Interviewer: An arginine stands at the edge of a largely nonpolar, mostly helical patch on our target, an anti-sigma factor antagonist. The binder facing it is a nanobody.

The target sequence is: MFGVPPGGETSVTSHPDPRDGEMIRTTFDAVTEELEPGVLLVRLSGEIDIATTDFAAESIRAAVAPPARLVLIDVSAVTFCSSAGLGNLVEARNLAGQHNITLALVGVGRPVDRPLSVTGLGGQFRIYADVEEARRELP

The starting nanobody is: QLQLVESGGGLVQAGGSMRLSCAASGSIINPIMGWHRQAPGKQRELVAAILGSLTNYDDSVKGRFTISRDNTKNTVYLQMNSLKVEDTAVYYCARDFFTDSGDSYWGQGTQVTVSS

Predicted complex (target, then binder):
């Protein structure tokens, strides 16, 4: 059983080796699956904050690039989304525009919905309840 | 401790222009920054927000107001053109104003009064 570091000291997860023994690890994961040629699903899970935003950005940049034509970002397992996390989603939108890729968010729960609603930025994203709906509504 | 200080408010004639500034004691590059306003007897409302290259505006100010930032000065601006009496309010600068935690920050406000 590990203990909480005294004095509030924290360590961030290193993406080269998640087994480095960092005590305060906010588990964040980004897994990309190709559902069919040109259609990618990026599943984000855990907390997206300043400590994990670089990992999210790397996964997003890899997926939102040619030859993809549709990228779905599943945020249903995201438990916290800071300004840095919203920044990752904005970058995804910008990359999609640059490459003529269709981008949509799926599974938007309260941790992502609240920042989008409060800032008024939600209307700038395609949002669907789940992957099935998105694939039905998008070519 | 992050501090946000608004300036640039005052009295302006309808149809005029004014620029508000919000100086931050820390970096404004990554957080959502925004301007809100509150007229007497009304609830505070979002006027404009900026995150990265993305901006959002309330419909009542779209086309007249522009939010921007200068990262080297840690300052967010609100350029207000074609001002109307209805724009009269206290304007507040805010950071990360969507969080319920202690990470949201608000300035003390600057009064903008638009005379007819």
């Amino acid at each position: 059983m590990f203990g909480v570091p005294p004095g509030g000291e924290t360590s961030v997860t290193s993406h080269p080796d998640p087994r480095d023994g960092e005590m305060i690890r906010t588990t964040f994961d980004a897994v990309t699956e190709e559902l069919e040629p040109g259609v990618l699903l990026v599943r984000l899970s855990g907390e997206i904050d300043i400590a994990t935003t670089d990992f999210a950005a790397e996964s997003i940049r890899a997926a939102v690039a040619p030859p993809a034509r549709l990228v779905l970002i599943d945020v249903s397992a995201v438990t916290f989304c800071s300004s840095a996390g919203l920044g990752n989603l904005v970058e995804a939108r910008n990359l999609a525009g640059q490459h003529n890729i269709t981008l949509a968010l799926v599974g938007v729960g309260r941790p992502v919905d609240r920042p989008l609603s409060v800032t008024g930025l939600g209307g700038q994203f395609r949002i669907y309840a789940d992957v099935e709906e998105a694939r039905r509504e998008l070519p | 401790q992050l501090q946000l200080v608004e300036s640039g408010g005052g009295l302006v004639q309808a149809g005029g222009s004014m620029r508000l500034s919000c100086a931050a004691s820390g970096s404004i590059i990554n957080p959502i920054m925004g301007w809100h306003r509150q007229a007497p007897g009304k609830q505070r409302e979002l006027v404009a927000a900026i995150l990265g290259s993305l901006t959002n505006y309330d419909d009542s100010v779209k086309g007249r107001f522009t939010i921007s930032r200068d990262n080297t000065k840690n300052t967010v601006y609100l350029q207000m053109n074609s001002l109307k009496v209805e724009d009269t309010a206290v304007y507040y600068c805010a950071r990360d104003f969507f969080t319920d935690s202690g990470d949201s920050y608000w300035g003390q406000g600057t009064q903008v009064t638009v005379s007819s």

How should we read its variants?

Designer: Every structure and binding outcome here is computed, not measured. Each variant is compared with the parent sequence, the best design up to that point. Numbering runs sequentially along each chain, without an antibody scheme.

Interviewer: What happens with isoleucine in place of Leu54, in the binder's CDR2?

Designer: The leucine rests against the target's Val90, Arg93, Leu121 and Gln124. The substitution is expected to reduce affinity. Isoleucine keeps only Leu121, and the binder shifts. Branching closer to the backbone may fit poorly in this particular parent sequence.

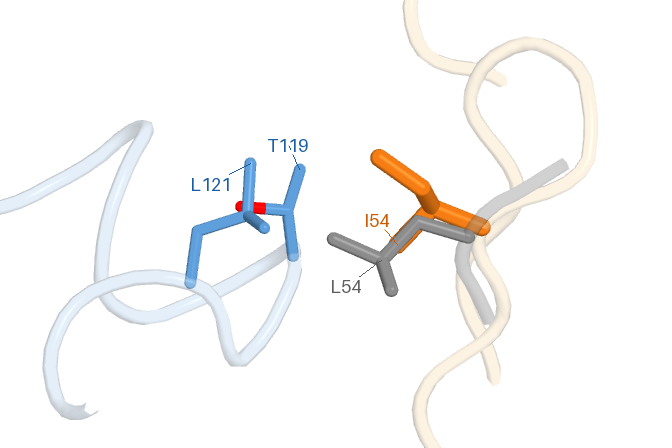
Isoleucine in place of Leu54, with the old binder overlaid on the new pose, the old side chain gray, the new orange, and target Thr119 and Leu121 blue. Throughout, dashed lines are the polar contacts of just the one model drawn; only those that persist from model to model count as bonds in the text.

Interviewer: And valine in place of Leu51, with phenylalanine in place of Ser53?

Designer: In CDR2, Leu51 touches target Leu86, Gly87, Val90 and Leu121, while Ser53 hydrogen-bonds to target Asn94. The predicted effect is negative. Valine reaches only Val90 and Leu121, and phenylalanine merely grazes Asn94. Either the reduced packing or the missing bond could be responsible.

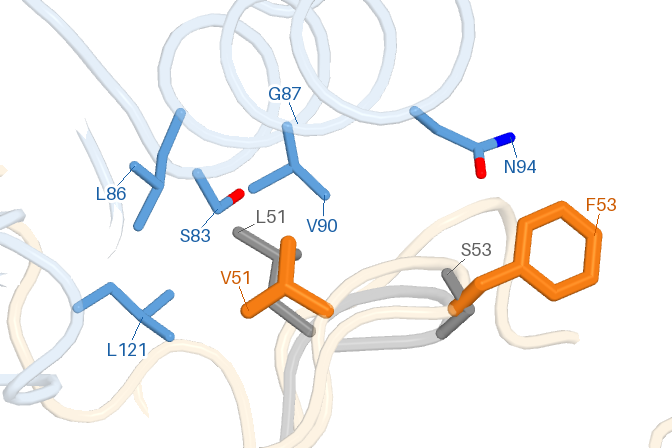
Valine in place of Leu51 and phenylalanine in place of Ser53, near target Leu86, Val90, Asn94 and Leu121.

Interviewer: What about asparagine in place of Leu54 and leucine in place of Thr55?

Designer: Leu54 lies on the target patch around Val90, and Thr55's backbone hydrogen-bonds to target Gln124. The pair is predicted to diminish binding. The binder shifts, with asparagine touching target Leu121 and bonding to the backbone of Thr119, which the new leucine only brushes. That probably cannot repay the lost Val90 and Gln124 contacts.

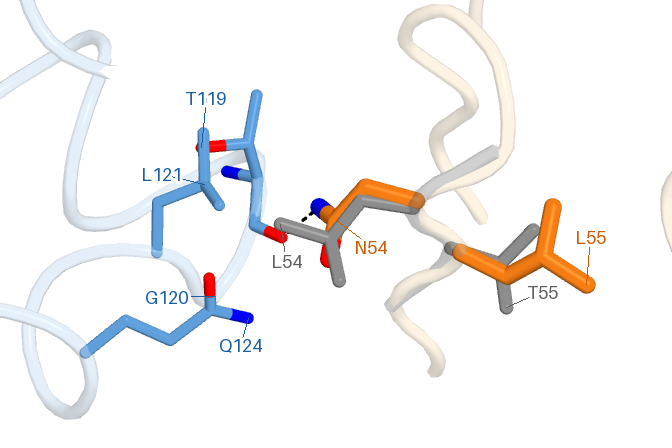
Asparagine in place of Leu54 and leucine in place of Thr55, with the old binder overlaid on the new pose, near target Thr119, Leu121 and Gln124.

Interviewer: In CDR1, what does threonine in place of Asn30 do?

Designer: Asn30 only skims target Ser83 and Ala84. This is a predicted gain, and it is carried forward. Threonine hardly touches Ser83, but binder Ala49 now meets target Thr119, and binder Asn56 adds contacts with Gly120 and Leu121, while binder Phe98 leaves Ser82. Any benefit seems indirect.

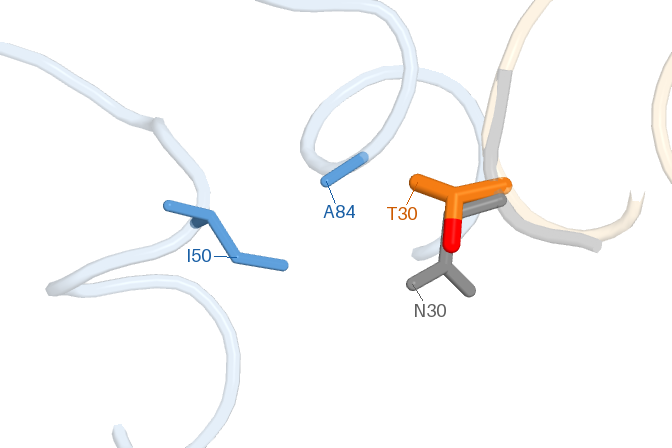
Threonine in place of Asn30, with target Ile50 and Ala84.

Interviewer: How about valine in place of Ile32 and alanine in place of Asn56?

Designer: Ile32, in CDR1, touches target Ser83 and Thr119. Asn56, in CDR2, hydrogen-bonds to the target backbone at Thr119 and Gly120 and lies against Gly120 and Leu121. Together the substitutions are expected to enhance affinity, so both stay. Valine keeps Thr119, alanine keeps the packing without the bonds, and binder Phe98 gains Ser82 and Thr119. Smaller side chains may let the surfaces settle together, though neither substitution can be credited alone.

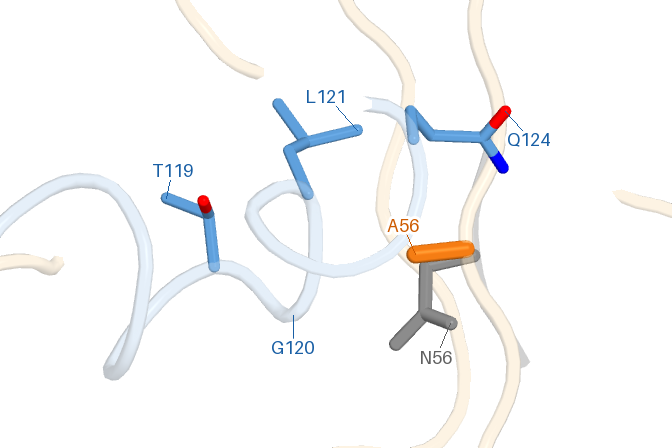
Alanine in place of Asn56, with target Thr119, Gly120, Leu121 and Gln124.

Interviewer: Take glutamate in place of Leu54, with alanine in place of Phe98.

Designer: Leu54 now contacts target Val90, Arg93, Gln124 and Phe125. Phe98, in CDR3, nestles among target Ser82, Ser83, Leu86, Pro115, Val118 and Thr119. The predicted loss is large, and no reliable bound arrangement emerges. Removing the ring and putting charge on a mostly nonpolar patch could both contribute.

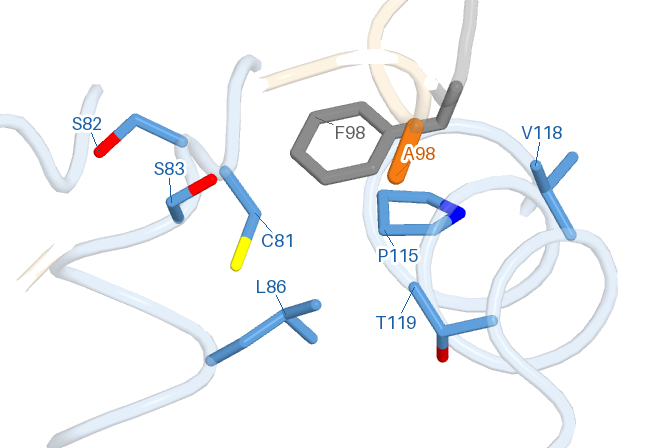
Alanine in place of Phe98, with target Ser83, Leu86, Pro115, Val118 and Thr119.

Interviewer: What about glycine in place of Asp96?

Designer: This CDR3 aspartate hydrogen-bonds to target Ser83. Replacing it is predicted to diminish binding sharply. Glycine scarcely reaches Ser83, although the backbone of binder Val32 picks up a bond there. The aspartate's own bond probably matters, and glycine may also loosen the loop.

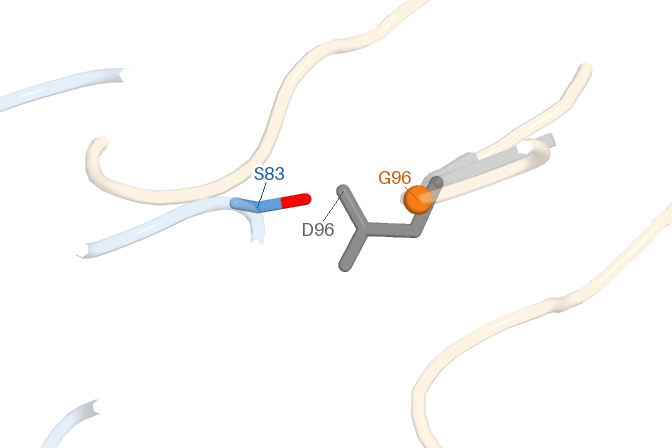
Glycine in place of Asp96, with target Ser83.

Interviewer: And threonine in place of Leu51?

Designer: Leu51 sits against target Leu86, Val90 and Leu121. The predicted effect is strongly negative. Threonine keeps the latter two but loses Leu86, suggesting that it is too short and polar for this hydrophobic cluster.

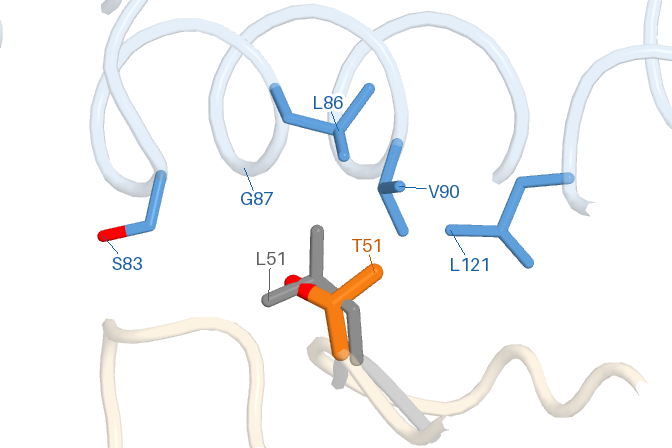
Threonine in place of Leu51, with target Leu86, Val90 and Leu121.

Interviewer: What does tryptophan in place of Thr30 do?

Designer: Thr30 just brushes target Ser83. Tryptophan is expected to reduce affinity. It makes the same glancing contact, so the contacts don't explain the difference.

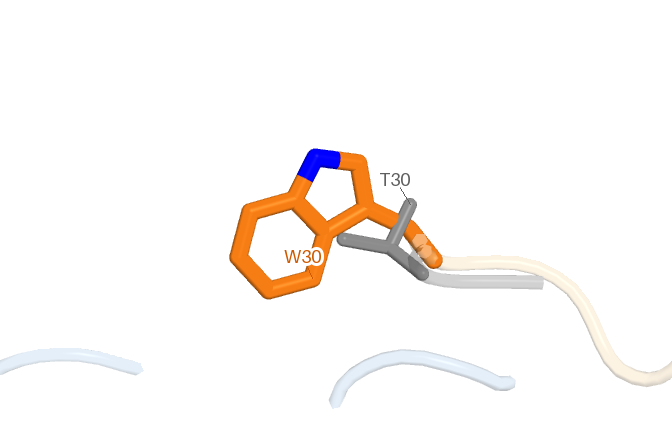
Tryptophan in place of Thr30, with no target residue close enough to draw.

Interviewer: And methionine in place of Ser101?

Designer: This CDR3 serine has no lasting contact with the target. Predicted binding is essentially unchanged, and serine stays. Methionine finds no steady partner either, which is probably why.

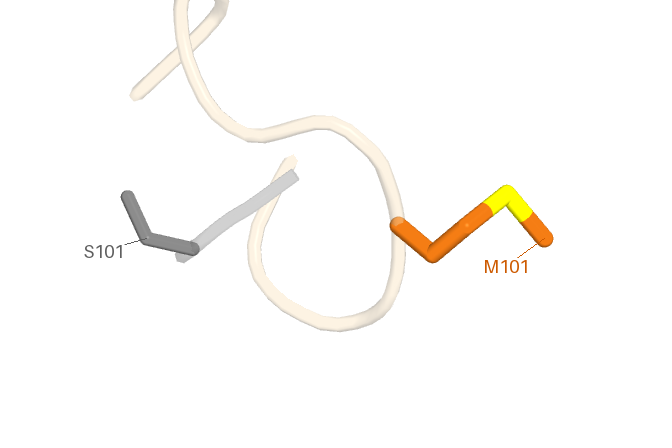
Methionine in place of Ser101, with the old binder overlaid on the new pose and no target residue near enough to draw.

Interviewer: How about tyrosine in place of Leu51 and asparagine in place of Ser53?

Designer: Leu51 covers target Leu86, Val90 and Leu121, and Ser53 bonds to Asn94. The result is a large predicted loss. Asparagine preserves that bond. Tyrosine hydrogen-bonds to the target backbone at Ser83 and Gly87 and touches Leu86, Gly87 and Val90, but gives up Leu121. Its bulky, polar-tipped ring may suit the cluster poorly, though asparagine could share the blame.

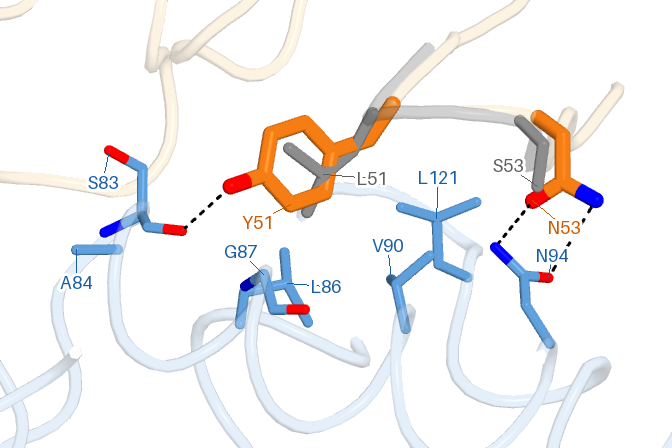
Tyrosine in place of Leu51 and asparagine in place of Ser53, near target Ser83, Gly87, Asn94 and Leu121.

Interviewer: What happens with serine in place of Phe97?

Designer: That CDR3 ring leans on target Val118 and Thr119. The substitution is expected to reduce affinity greatly. Serine only grazes Val118, probably leaving nonpolar surface uncovered.

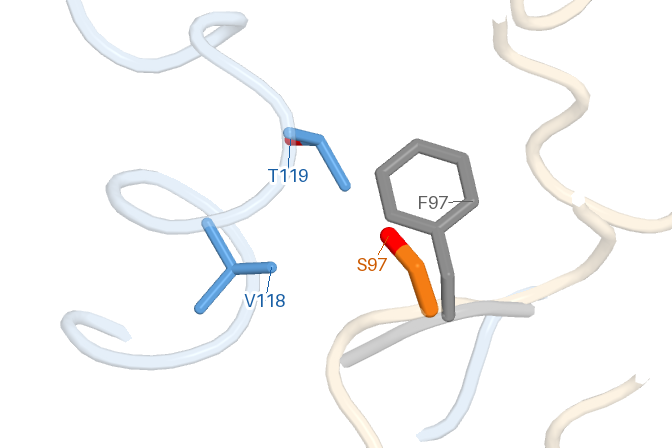
Serine in place of Phe97, with target Val118 and Thr119.

Interviewer: Suppose valine in place of Leu51 comes with glycine in place of Asp96.

Designer: Leu51 meets the target's Leu86 cluster, and Asp96 bonds to its Ser83. The predicted effect is strongly negative. The binder cannot be placed with confidence, so there are no new contacts to read. Disturbing packing and a hydrogen bond together is a plausible cause.

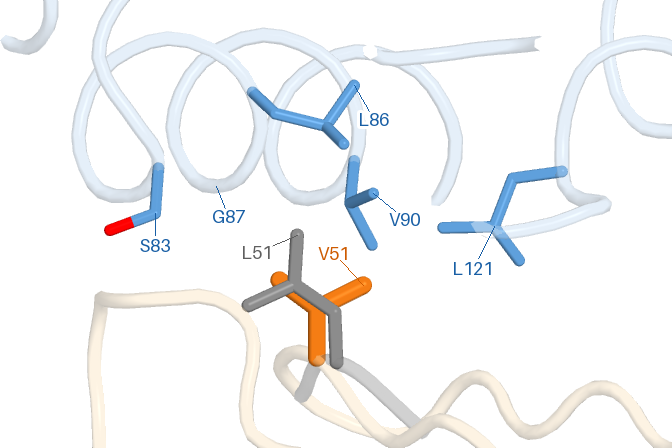
Valine in place of Leu51, with target Ser83, Leu86, Val90 and Leu121.

Interviewer: And phenylalanine in place of Leu54, with isoleucine in place of Phe98?

Designer: Leu54 touches target Val90, Arg93, Gln124 and Phe125, while Phe98 fills the hollow around Leu86 and Pro115. This variant is predicted to diminish binding severely. Phe54 trades Phe125 for Asn94, and Ile98 loses Ser82, though its backbone bonds to target Arg114. Binder Thr55 loses its Gln124 bond, and binder Phe97 leaves Val118. Both substitutions stay hydrophobic, so shape seems to matter at one or both positions.

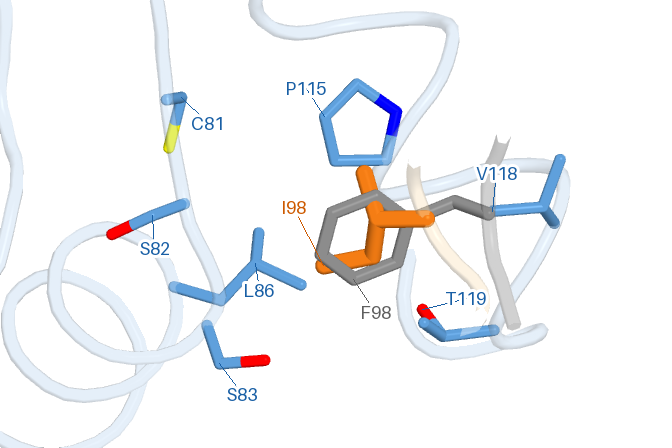
Isoleucine in place of Phe98, with target Ser82, Leu86, Pro115 and Val118.

Interviewer: What about serine in place of Ile29 and histidine in place of Pro31?

Designer: In CDR1, Ile29 has no stable target contact, and Pro31 skims target Ser83. The pair is predicted to boost binding and joins the parent sequence. Serine and histidine engage the target just as little, so contacts offer no explanation. A change in the loop's preferred shape is one possibility.

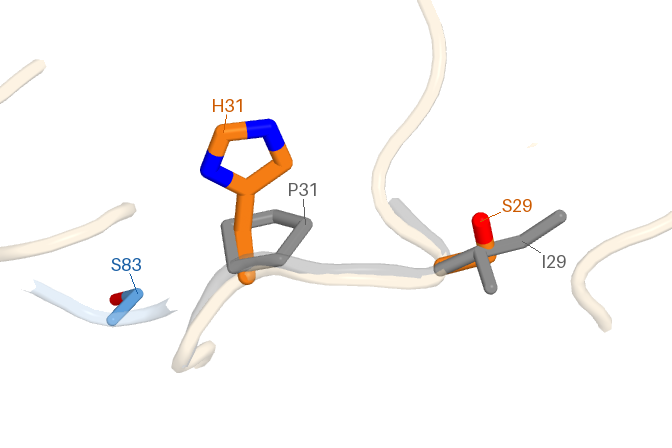
Serine in place of Ile29 and histidine in place of Pro31, with target Ser83.

Interviewer: And tryptophan in place of Asp100?

Designer: Asp100, in CDR3, forms a salt bridge with target Arg114, the arginine at the site's edge. Expected affinity holds about level, and aspartate stays. Tryptophan lies against the arginine, perhaps making up in packing what it gives up in charge pairing.

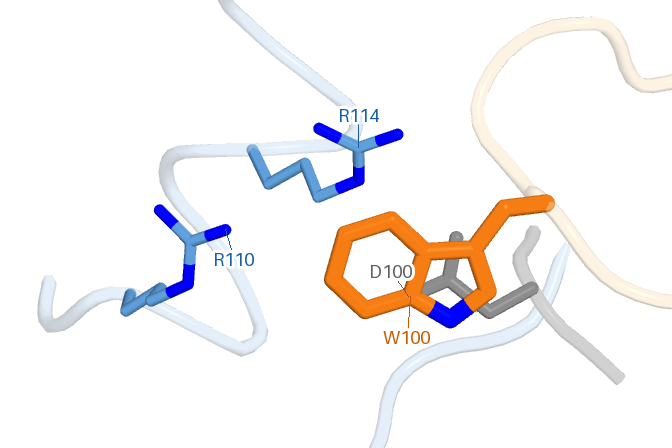
Tryptophan in place of Asp100, with target Arg110 and Arg114.

Interviewer: What does isoleucine in place of Leu54 do in the current parent sequence?

Designer: Here leucine touches target Val90, Arg93, Leu121, Gln124 and Phe125. The predicted effect is roughly neutral, and leucine remains. Isoleucine holds Val90, Arg93 and Gln124, all of which it loses in the starting nanobody. The intervening substitutions may make the interface more tolerant.

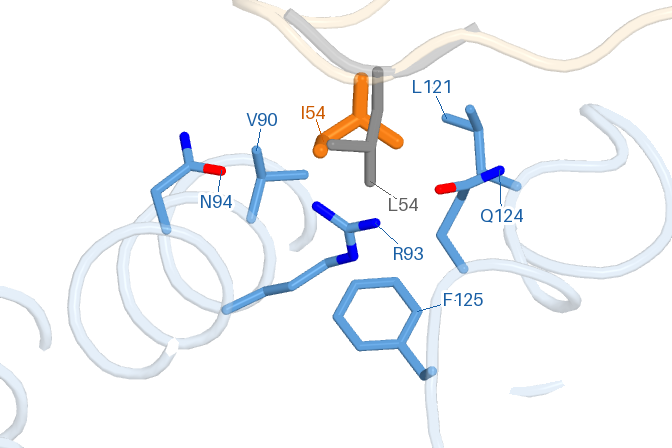
Isoleucine in place of Leu54, with target Val90, Arg93, Leu121, Gln124 and Phe125.

Interviewer: And glycine in place of Thr55?

Designer: Thr55 bonds to target Gln124 through its backbone. Predicted binding barely moves, so threonine is kept. Glycine makes the same bond, suggesting that the side chain adds little.

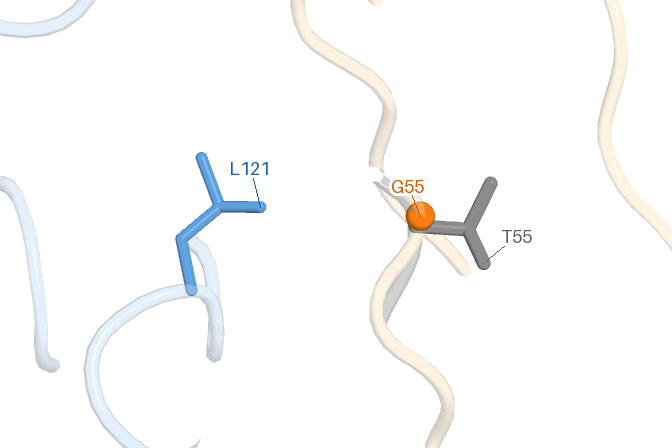
Glycine in place of Thr55, with target Leu121.

Interviewer: Which design comes out best overall?

Designer: The one carrying Ser29, Thr30, His31, Val32 and Ala56. It shows a large predicted gain over the start, with a confidently modelled interface.

Its sequence is: QLQLVESGGGLVQAGGSMRLSCAASGSISTHVMGWHRQAPGKQRELVAAILGSLTAYDDSVKGRFTISRDNTKNTVYLQMNSLKVEDTAVYYCARDFFTDSGDSYWGQGTQVTVSS

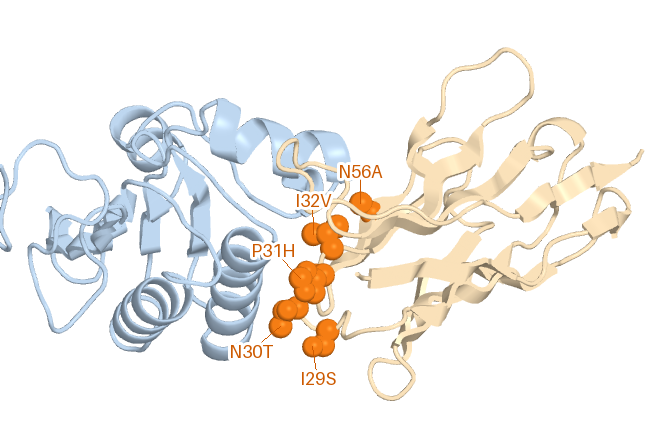
The whole final complex, with the target pale blue, the binder pale orange, and side chains that differ from the start as orange spheres.

Interviewer: So what does this target want from a binder?

Designer: The predictions favor closely fitted hydrophobic side chains. In CDR2, that means Leu51 against target Leu86, Val90 and Leu121, and Leu54 beside target Val90 and Arg93, with isoleucine tolerated there in the best design. In CDR3, it means Phe97 over target Val118 and Thr119, and Phe98 among target Leu86, Pro115 and Val118, supported by Asp96 bonding to target Ser83.

They also favor the smaller Val32 and Ala56 as a pair, along with Thr30 and the pairing of Ser29 with His31, although those three hardly meet the target. Binder positions 55, 100 and 101 each accept the one alternative examined.

The models argue against shrinking Phe97, removing the Asp96 side chain, or putting a short polar residue at 51 or tryptophan at 30. Variants with a ring at 51, a polar or aromatic residue at 54, or no ring at 98 also show predicted losses, though each carries a second substitution.